# Mutating a minibinder against a maltose/galactoside acetyltransferase domain

The target is a maltose/galactoside acetyltransferase domain-containing protein from Alteromonadaceae.

Target sequence: MVTSSDVWQVMQNGDWYLAHSPALLTLRERAAQLCWLINQPNHNKQVRKDAIQQLLPHAVNVEIGERFACDFGVNIVCNGPLIIKNNVVILDHNTVTLGASVVIEDGVVIATVTHPIEEQKRKAGWQQAHAIHIGNNVTLGARCSVLPGATIPDDTQVLPETVVTASTFAI

Starting minibinder: MSKFELLAELVGSPKEFEAYLRIARGYLTEEEKEIAQKALENPEEITKEEQEKLIKKFNELIKKFQ

Predicted starting complex, target first:
């Protein structure tokens, strides 16, 4: 699996990398195919369960609603239980760690990736990603956004439509 | 420029573009919300002018959340 590639390690270290590097494209294509399978209407329950397990190999005891998307899947880490409702996007270019008893409501975005301020570098495809940590017994309210580098403490109820940044819960 | 080329230039993938539009929804005018919804559902119908408005908004959001 290309997760041991040089560009994967650069991305995991929070260093600048090129988004369209072949190893990353291969991994995104894999995740896109699995998301497509998970999102098929009227699919067989066992086929869907197996596809979720393949997409999220480091997540245990996960329930996923409709229209789920992620770019890689392999950087989503939890021991569960984890409930992901509908229309959730997780951009896991770096690690998204979730504790036990997490509920992610409809329309939530969790994004580890950020882009350069300079437009020419964005057009060239440069990205950087910072890990996100979500504690135990957390609810992410509907349509909230969790941005790169955020840490959400245990027992937090994030209100709907809230934007959580790296500074929101900083001590 | 095609919808896919715009998205690739802007954020690297259609899913990243969608995520940023959702993050942005509290900062969009009603016109921008309509354009954003069209871009997600019917990208081939987006005019060049509408594309430019979305690119401008994305650039503003990157600065805001850096």
């Amino acid at each position: 699996m290309v997760t041991s590639s040089d560009v994967w390690q650069v991305m995991q270290n929070g260093d600048w990398y090129l988004a369209h590097s072949p190893a990353l494209l291969t991994l995104r294509e894999r995740a896109a195919q699995l998301c497509w399978l998970i999102n098929q209407p009227n699919h067989n329950k066992q086929v869907r369960k197996d596809a979720i397990q393949q997409l999220l190999p480091h997540a245990v005891n996960v329930e996923i609603g409709e229209r789920f998307a992620c770019d890689f899947g392999v950087n989503i880490v939890c021991n569960g239980p984890l409930i992901i409702k509908n229309n959730v996007v997780i951009l896991d270019h770096n690690t998204v760690t979730l504790g036990a008893s997490v509920v992610i409501e409809d329309g939530v975005v969790i994004a580890t990736v950020t882009h350069p301020i300079e437009e020419q570098k964005r057009k060239a495809g440069w990205q950087q990603a910072h890990a996100i940590h979500i504690g135990n017994n957390v609810t992410l309210g509907a349509r909230c956004s969790v941005l790169p580098g955020a840490t959400i403490p245990d027992d937090t109820q994030v209100l709907p439509e809230t934007v959580v940044t790296a500074s929101t819960f900083a001590i | 420029m095609s919808k896919f080329e715009l998205l690739a230039e802007l954020v690297g993938s259609p899913k990243e573009f969608e995520a940023y539009l959702r993050i942005a929804r509290g900062y969009l005018t009603e016109e921008e919300k309509e354009i954003a919804q069209k871009a997600l559902e019917n990208p081939e119908e987006i005019t060049k002018e509408e594309q430019e408005k979305l690119i401008k908004k994305f650039n503003e959001l990157i600065k805001k959340f850096q």

Every structure and every effect on binding described here comes from computation, not experiment.

## Glutamate 16 to glutamine, arginine 22 to glutamate, arginine 25 to phenylalanine, glutamine 66 to tryptophan

Should these four mutations be made in the starting binder, our working design, predicted recognition of the target will deteriorate sharply. The variant has no reliable placement.

All four original residues make hydrogen bonds with the target: Glu16 to His93 and Gln127, Arg22 to the Asn87 backbone, Arg25 to the Arg143 backbone, and Gln66 to Thr114 and the His115 backbone. Disturbing so many polar links may be too much, though no single mutation can be blamed.

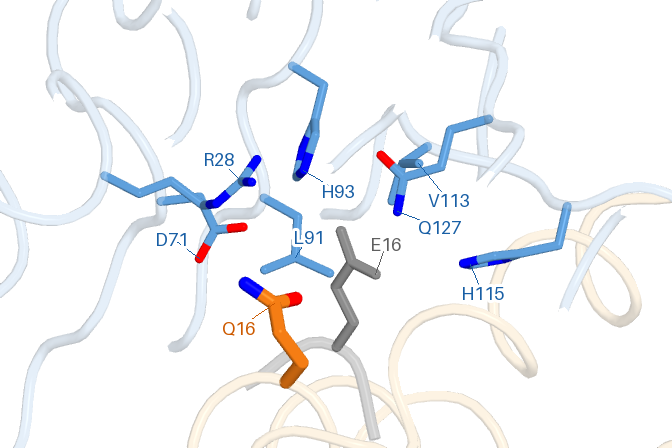
Glutamate 16 to glutamine, overlaid on the earlier pose near target Asp71, His93 and Gln127, with the old side chain gray, the new one orange and target residues blue. Each close-up shows one of several predicted models, with close polar atoms joined by dashes; only those that persist from model to model count as bonds in the text.

## Tyrosine 20 to glutamine

With glutamine replacing the binder's Tyr20, predicted binding appears unaffected. The tyrosine has no consistent target contact and the glutamine only grazes target His115, so little seems to be at stake. The working design keeps Tyr20.

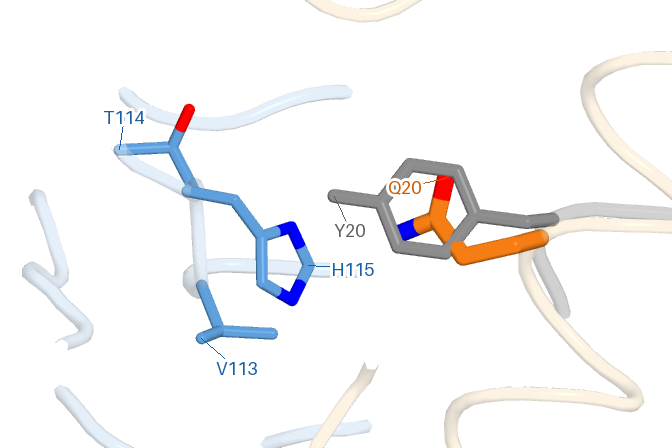
Tyrosine 20 to glutamine, beside target Val113, Thr114 and His115.

## Glutamate 9 to aspartate, lysine 15 to phenylalanine, glutamate 16 to leucine, phenylalanine 58 to serine

Let's talk about this set of four. It is predicted to hurt binding, and we leave it behind.

In the working design, Glu9, Lys15 and Phe58 rest against the target's Lys123, Ala69 and Arg122, respectively. Leucine cannot reproduce Glu16's hydrogen bonds, and serine offers much less surface than Phe58. Either could matter, but the variant's position is too uncertain to tell.

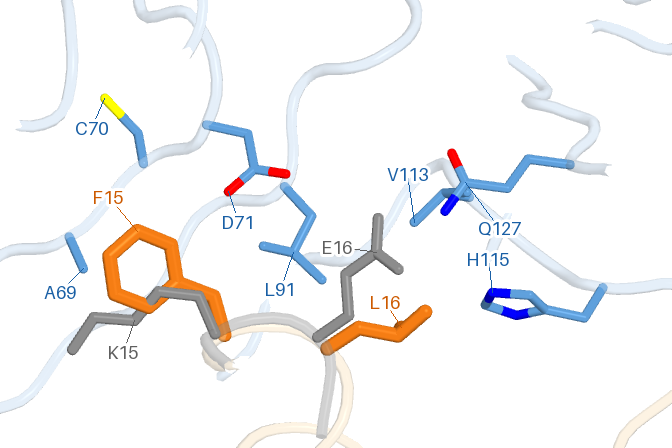
Glutamate 16 to leucine and lysine 15 to phenylalanine, near target Ala69, Asp71, Leu91 and Gln127.

## Glutamine 66 to asparagine

Should the binder's Gln66 become asparagine, recognition is expected to continue essentially unaltered. The shorter amide still hydrogen-bonds to target Thr114 and the His115 backbone and still lies against Ile117, although binder Lys63 loses its own contact with Ile117. Either amide seems to serve, and the working design stays as it is.

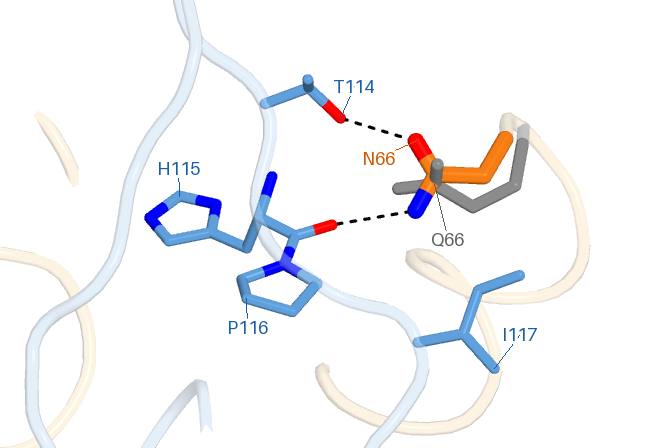
Glutamine 66 to asparagine, alongside target Thr114, His115 and Ile117.

## Glutamate 16 to aspartate

In the presence of aspartate at binder position 16, modelled binding appears about the same. The shorter acid keeps the hydrogen bond to target Gln127, gives up Leu91 and His93, and bonds to His115 instead. It remains near the like-charged Asp71, which now forms a salt bridge with binder Lys15. The gains and losses seem to cancel, and Glu16 stays.

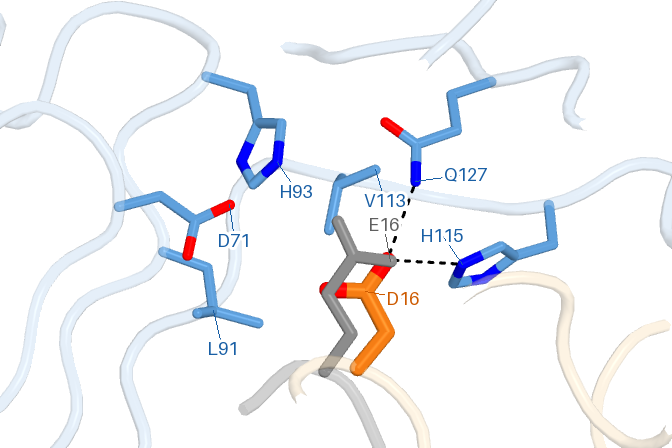
Glutamate 16 to aspartate, among target Asp71, His93, His115 and Gln127.

## Valine 11 to isoleucine, glutamate 16 to methionine, alanine 19 to proline, arginine 25 to glutamine

This combination is predicted to hurt binding badly, leaves no dependable pose, and is dropped.

The binder's Val11 normally makes a backbone hydrogen bond to target His115, while Ala19 nestles against Leu91 and Val109. Proline lacks a backbone NH and could distort helix 2, and methionine removes the acid at position 16. Both are plausible culprits, but neither is tested alone.

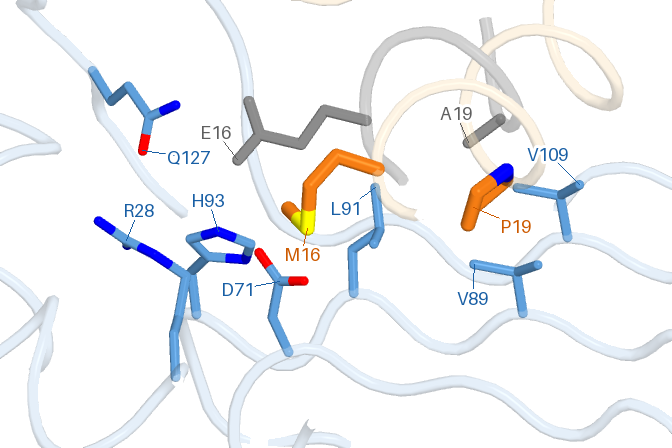
Glutamate 16 to methionine and alanine 19 to proline, overlaid on the earlier pose near target Leu91, His93 and Val109.

## Glutamate 9 to aspartate, arginine 25 to leucine, phenylalanine 58 to asparagine, isoleucine 62 to leucine

Should these mutations be made together, computed recognition will deteriorate, so we keep the working design.

The binder's Phe58 and Ile62 both lean on target Arg122 from helix 4, and this variant reshapes both. Leucine also cannot supply Arg25's side-chain hydrogen bond to the target backbone. With no trustworthy pose, these explanations remain guesses.

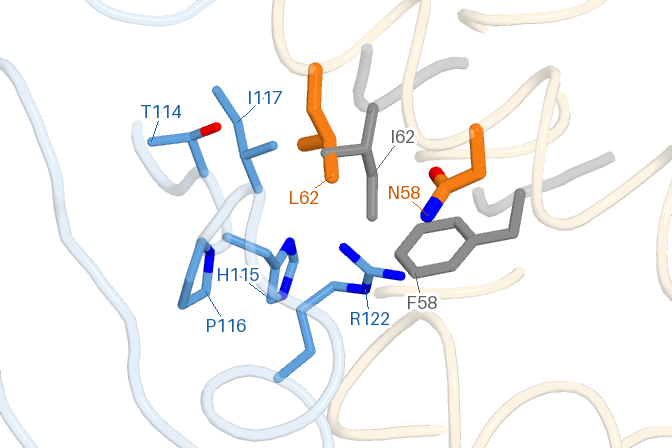
Isoleucine 62 to leucine and phenylalanine 58 to asparagine, near target His115, Ile117 and Arg122.

## Arginine 22 to asparagine

With asparagine in place of the binder's Arg22, predicted binding appears diminished. Arginine hydrogen-bonds to the backbone of target Asn87 and lays its long side chain against Asn87 and Val109. The variant cannot be placed with confidence, but asparagine is probably too short to do both jobs. Arg22 stays.

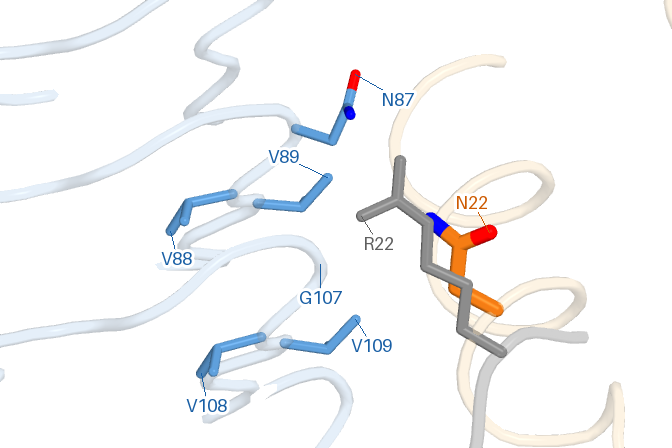
Arginine 22 to asparagine, facing target Asn87, Gly107 and Val109.

## Glutamate 16 to leucine, tyrosine 20 to arginine, phenylalanine 65 to tyrosine, glutamine 66 to phenylalanine

Let's talk about this quartet. It is expected to hurt binding severely and is not kept.

The binder loses hydrogen-bonding side chains at positions 16 and 66. It also gains a hydroxyl on Phe65, which had been sitting against the target's nonpolar Leu147 and Val163. Polarity may be misplaced at all three sites, though no clear pose emerges to check this.

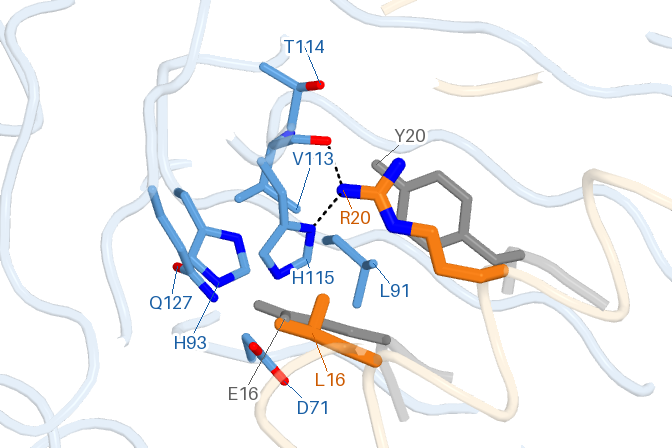
Glutamate 16 to leucine and tyrosine 20 to arginine, near target His93, His115 and Gln127.

## Glutamate 16 to phenylalanine

Should the binder's Glu16 become phenylalanine, recognition is predicted to deteriorate. The variant's placement is uncertain, but the ring cannot replace the hydrogen bonds to target His93 and Gln127. Since aspartate is tolerated, this spot seems to prefer a polar partner to a bulky hydrophobe, even with target Asp71 close by. We keep the glutamate.

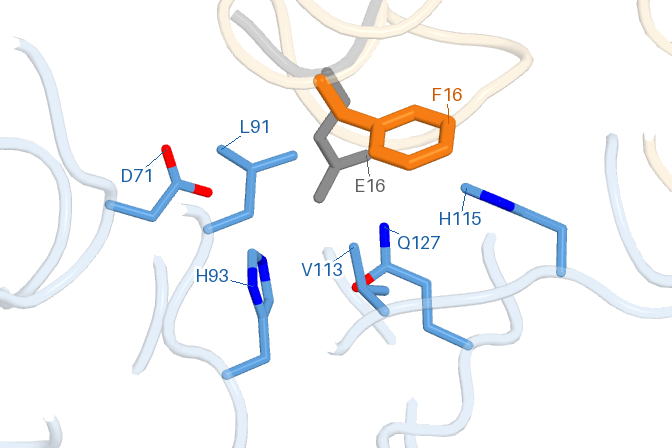
Glutamate 16 to phenylalanine, among target Asp71, Leu91, His93 and Gln127.

## Lysine 15 to arginine, alanine 19 to phenylalanine, arginine 22 to asparagine, isoleucine 23 to serine

In the presence of these helix 2 mutations, modelled binding appears diminished, and no convincing pose is found.

The binder's Asn22 is already unfavorable alone. Phenylalanine may also crowd Ala19's spot against target Leu91 and Val109, while serine removes the hydrocarbon that Ile23 sets against Val109 and Leu147. Their separate effects are unknown, and none is carried forward.

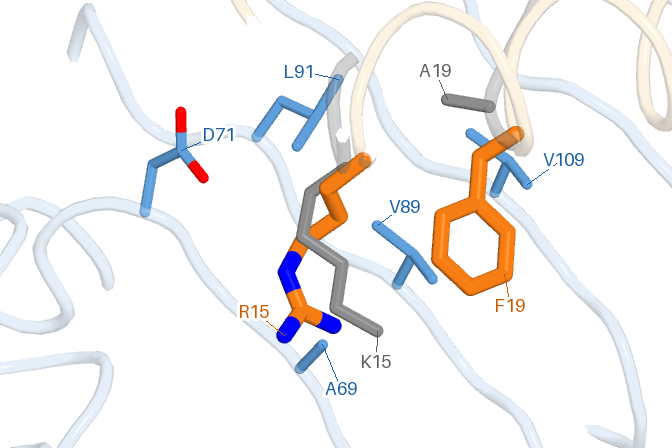
Lysine 15 to arginine and alanine 19 to phenylalanine, near target Ala69, Leu91 and Val109.

## Glutamate 18 to aspartate, arginine 22 to isoleucine, isoleucine 62 to alanine, lysine 63 to valine

This group does heavy damage to predicted binding and is set aside.

The binder's Glu18 has no stable target contact, but Arg22, Ile62 and Lys63 touch the target's Asn87, Arg122 and Ile117, respectively. Shortening all three might loosen helices 2 and 4 at once, although the variant gives no firm pose to inspect.

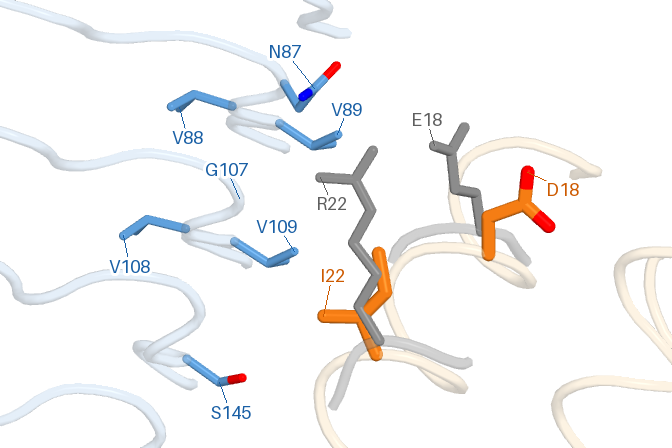
Arginine 22 to isoleucine and glutamate 18 to aspartate, near target Asn87, Val89 and Val109.

## Isoleucine 23 to lysine

Should lysine replace the binder's Ile23, predicted recognition will deteriorate steeply. Isoleucine fits against target Val109 and Leu147, both hydrophobic. Lysine would bring a charge onto that greasy patch, which probably explains the large loss, though its position is unresolved. Ile23 stays.

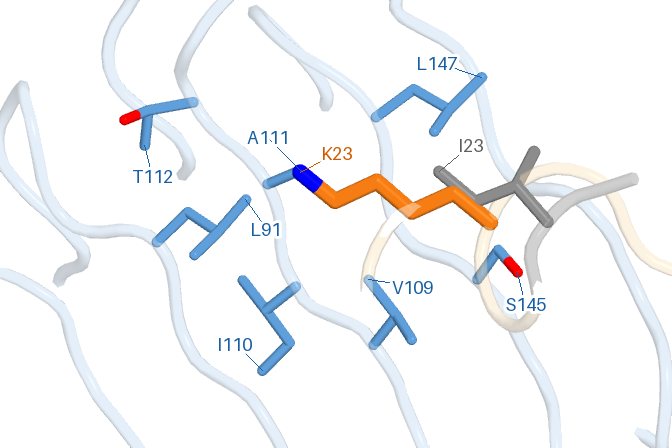
Isoleucine 23 to lysine, overlaid on the earlier pose near target Val109, Ala111 and Leu147.

## Asparagine 59 to lysine

With lysine at binder position 59, computed binding appears unaffected. Asparagine's hydrogen bond to target Arg122 gives way to packing between two positively charged side chains, and binder Ile62 loses touch with Arg122. The contacts do not explain why this costs so little. The working design keeps Asn59.

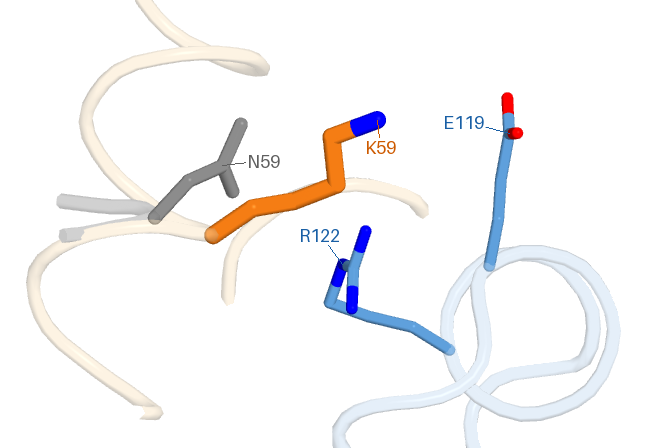
Asparagine 59 to lysine, beside target Glu119 and Arg122.

## Glutamate 9 to serine

Let's talk about serine in place of the binder's Glu9. It leaves predicted binding about where it was. Glutamate rests against target Lys123 in helix-to-helix contact, whereas serine merely brushes Arg122. The acid apparently contributes little, but serine offers no advantage and is not adopted.

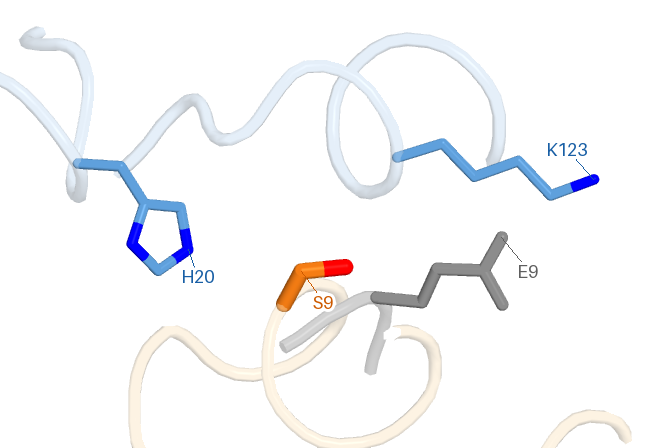
Glutamate 9 to serine, near target His20 and Lys123.

## Lysine 15 to leucine

Should the binder's Lys15 become leucine, recognition is predicted to improve. Lysine touches only target Ala69, while leucine reaches Ala69, Cys70, Asp71, Val89 and Leu91. Elsewhere, binder Asn59 gains packing against Arg122.

The branched, uncharged side chain likely suits this largely nonpolar patch, extending the surface that binder Ala19 already covers. This variant becomes the working design.

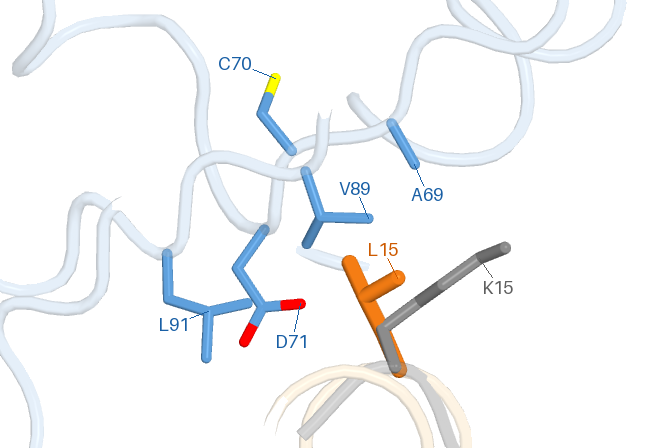
Lysine 15 to leucine, against target Ala69, Cys70, Asp71, Val89 and Leu91.

## Glutamate 9 to valine, alanine 39 to leucine, proline 43 to alanine, glutamine 66 to asparagine

In the presence of these mutations, predicted binding appears enhanced over the Leu15 working design, and all four are carried forward.

Where Glu9 only skims target Lys123, Val9 packs against Glu119 and Lys123 and makes a backbone hydrogen bond to Arg122. Binder Leu10 adds another backbone bond to Arg122, and Val11 and Ala19 gain packing on target His115 and Val109, respectively.

There are losses too. Asn66 keeps only the bond to the target's His115 backbone, and binder Phe58 and Asn59 stop packing on His115 and Arg122, respectively. Binder positions 39 and 43 make no lasting target contact before or after. A closer fit around Val9 is a plausible source of the gain, but no variant isolates it.

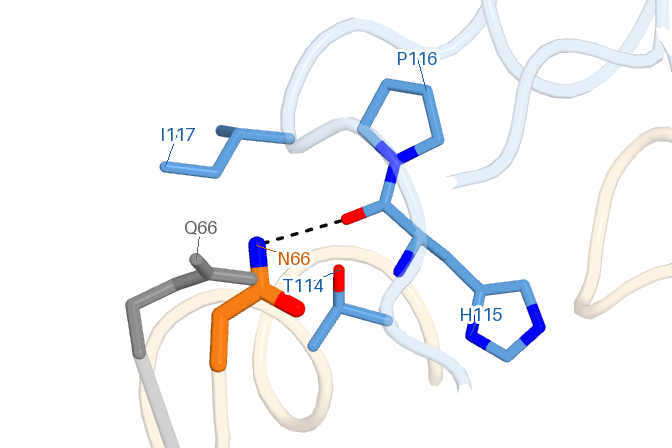
Glutamine 66 to asparagine, alongside target Thr114, His115, Pro116 and Ile117.

## What this target wants from a binder

The best design carries Val9, Leu15, Leu39, Ala43 and Asn66. Its interface is confidently modelled, and its predicted binding is far better than the starting binder's.

Final sequence: MSKFELLAVLVGSPLEFEAYLRIARGYLTEEEKEIAQKLLENAEEITKEEQEKLIKKFNELIKKFN

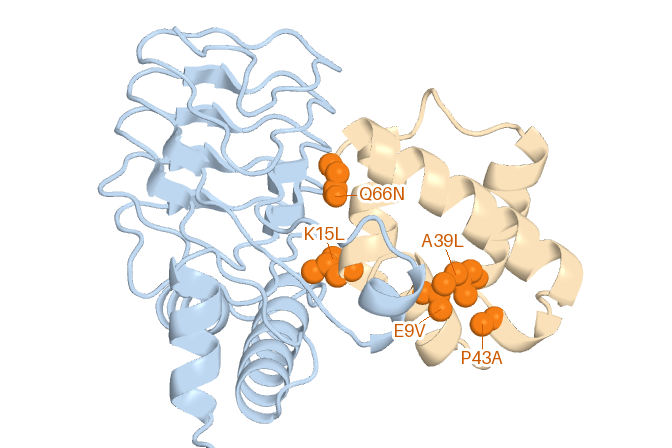
The final complex, with the target pale blue, the binder pale orange and the side chains that differ from the start as orange spheres.

The predictions favor a nonpolar face on the binder's helix 2. Leu15, Ala19 and Ile23 cover the target's Val89, Leu91, Val109 and Leu147, with Phe65 joining from helix 4. Leucine at 15 is the one mutation that helps on its own.

Beside that face, they favor an acid at binder position 16, bonding to target His93, His115 and Gln127, and a long arginine at 22, reaching Asn87 and Gly107. Binder Arg25 bonds to the target's Arg143 backbone, though it is never changed alone.

Target His115 through Lys123 provides another foothold, met by backbone hydrogen bonds from binder residues 9 to 11 and packing from Val9, Ile55, Ile62 and Lys63. Binder positions 9, 20 and 59 tolerate some change, and 66 accepts either amide.

The predictions argue against lysine at 23, a bulky hydrophobe at 16 and a short side chain such as asparagine at 22. They also discourage replacing several established contacts at once.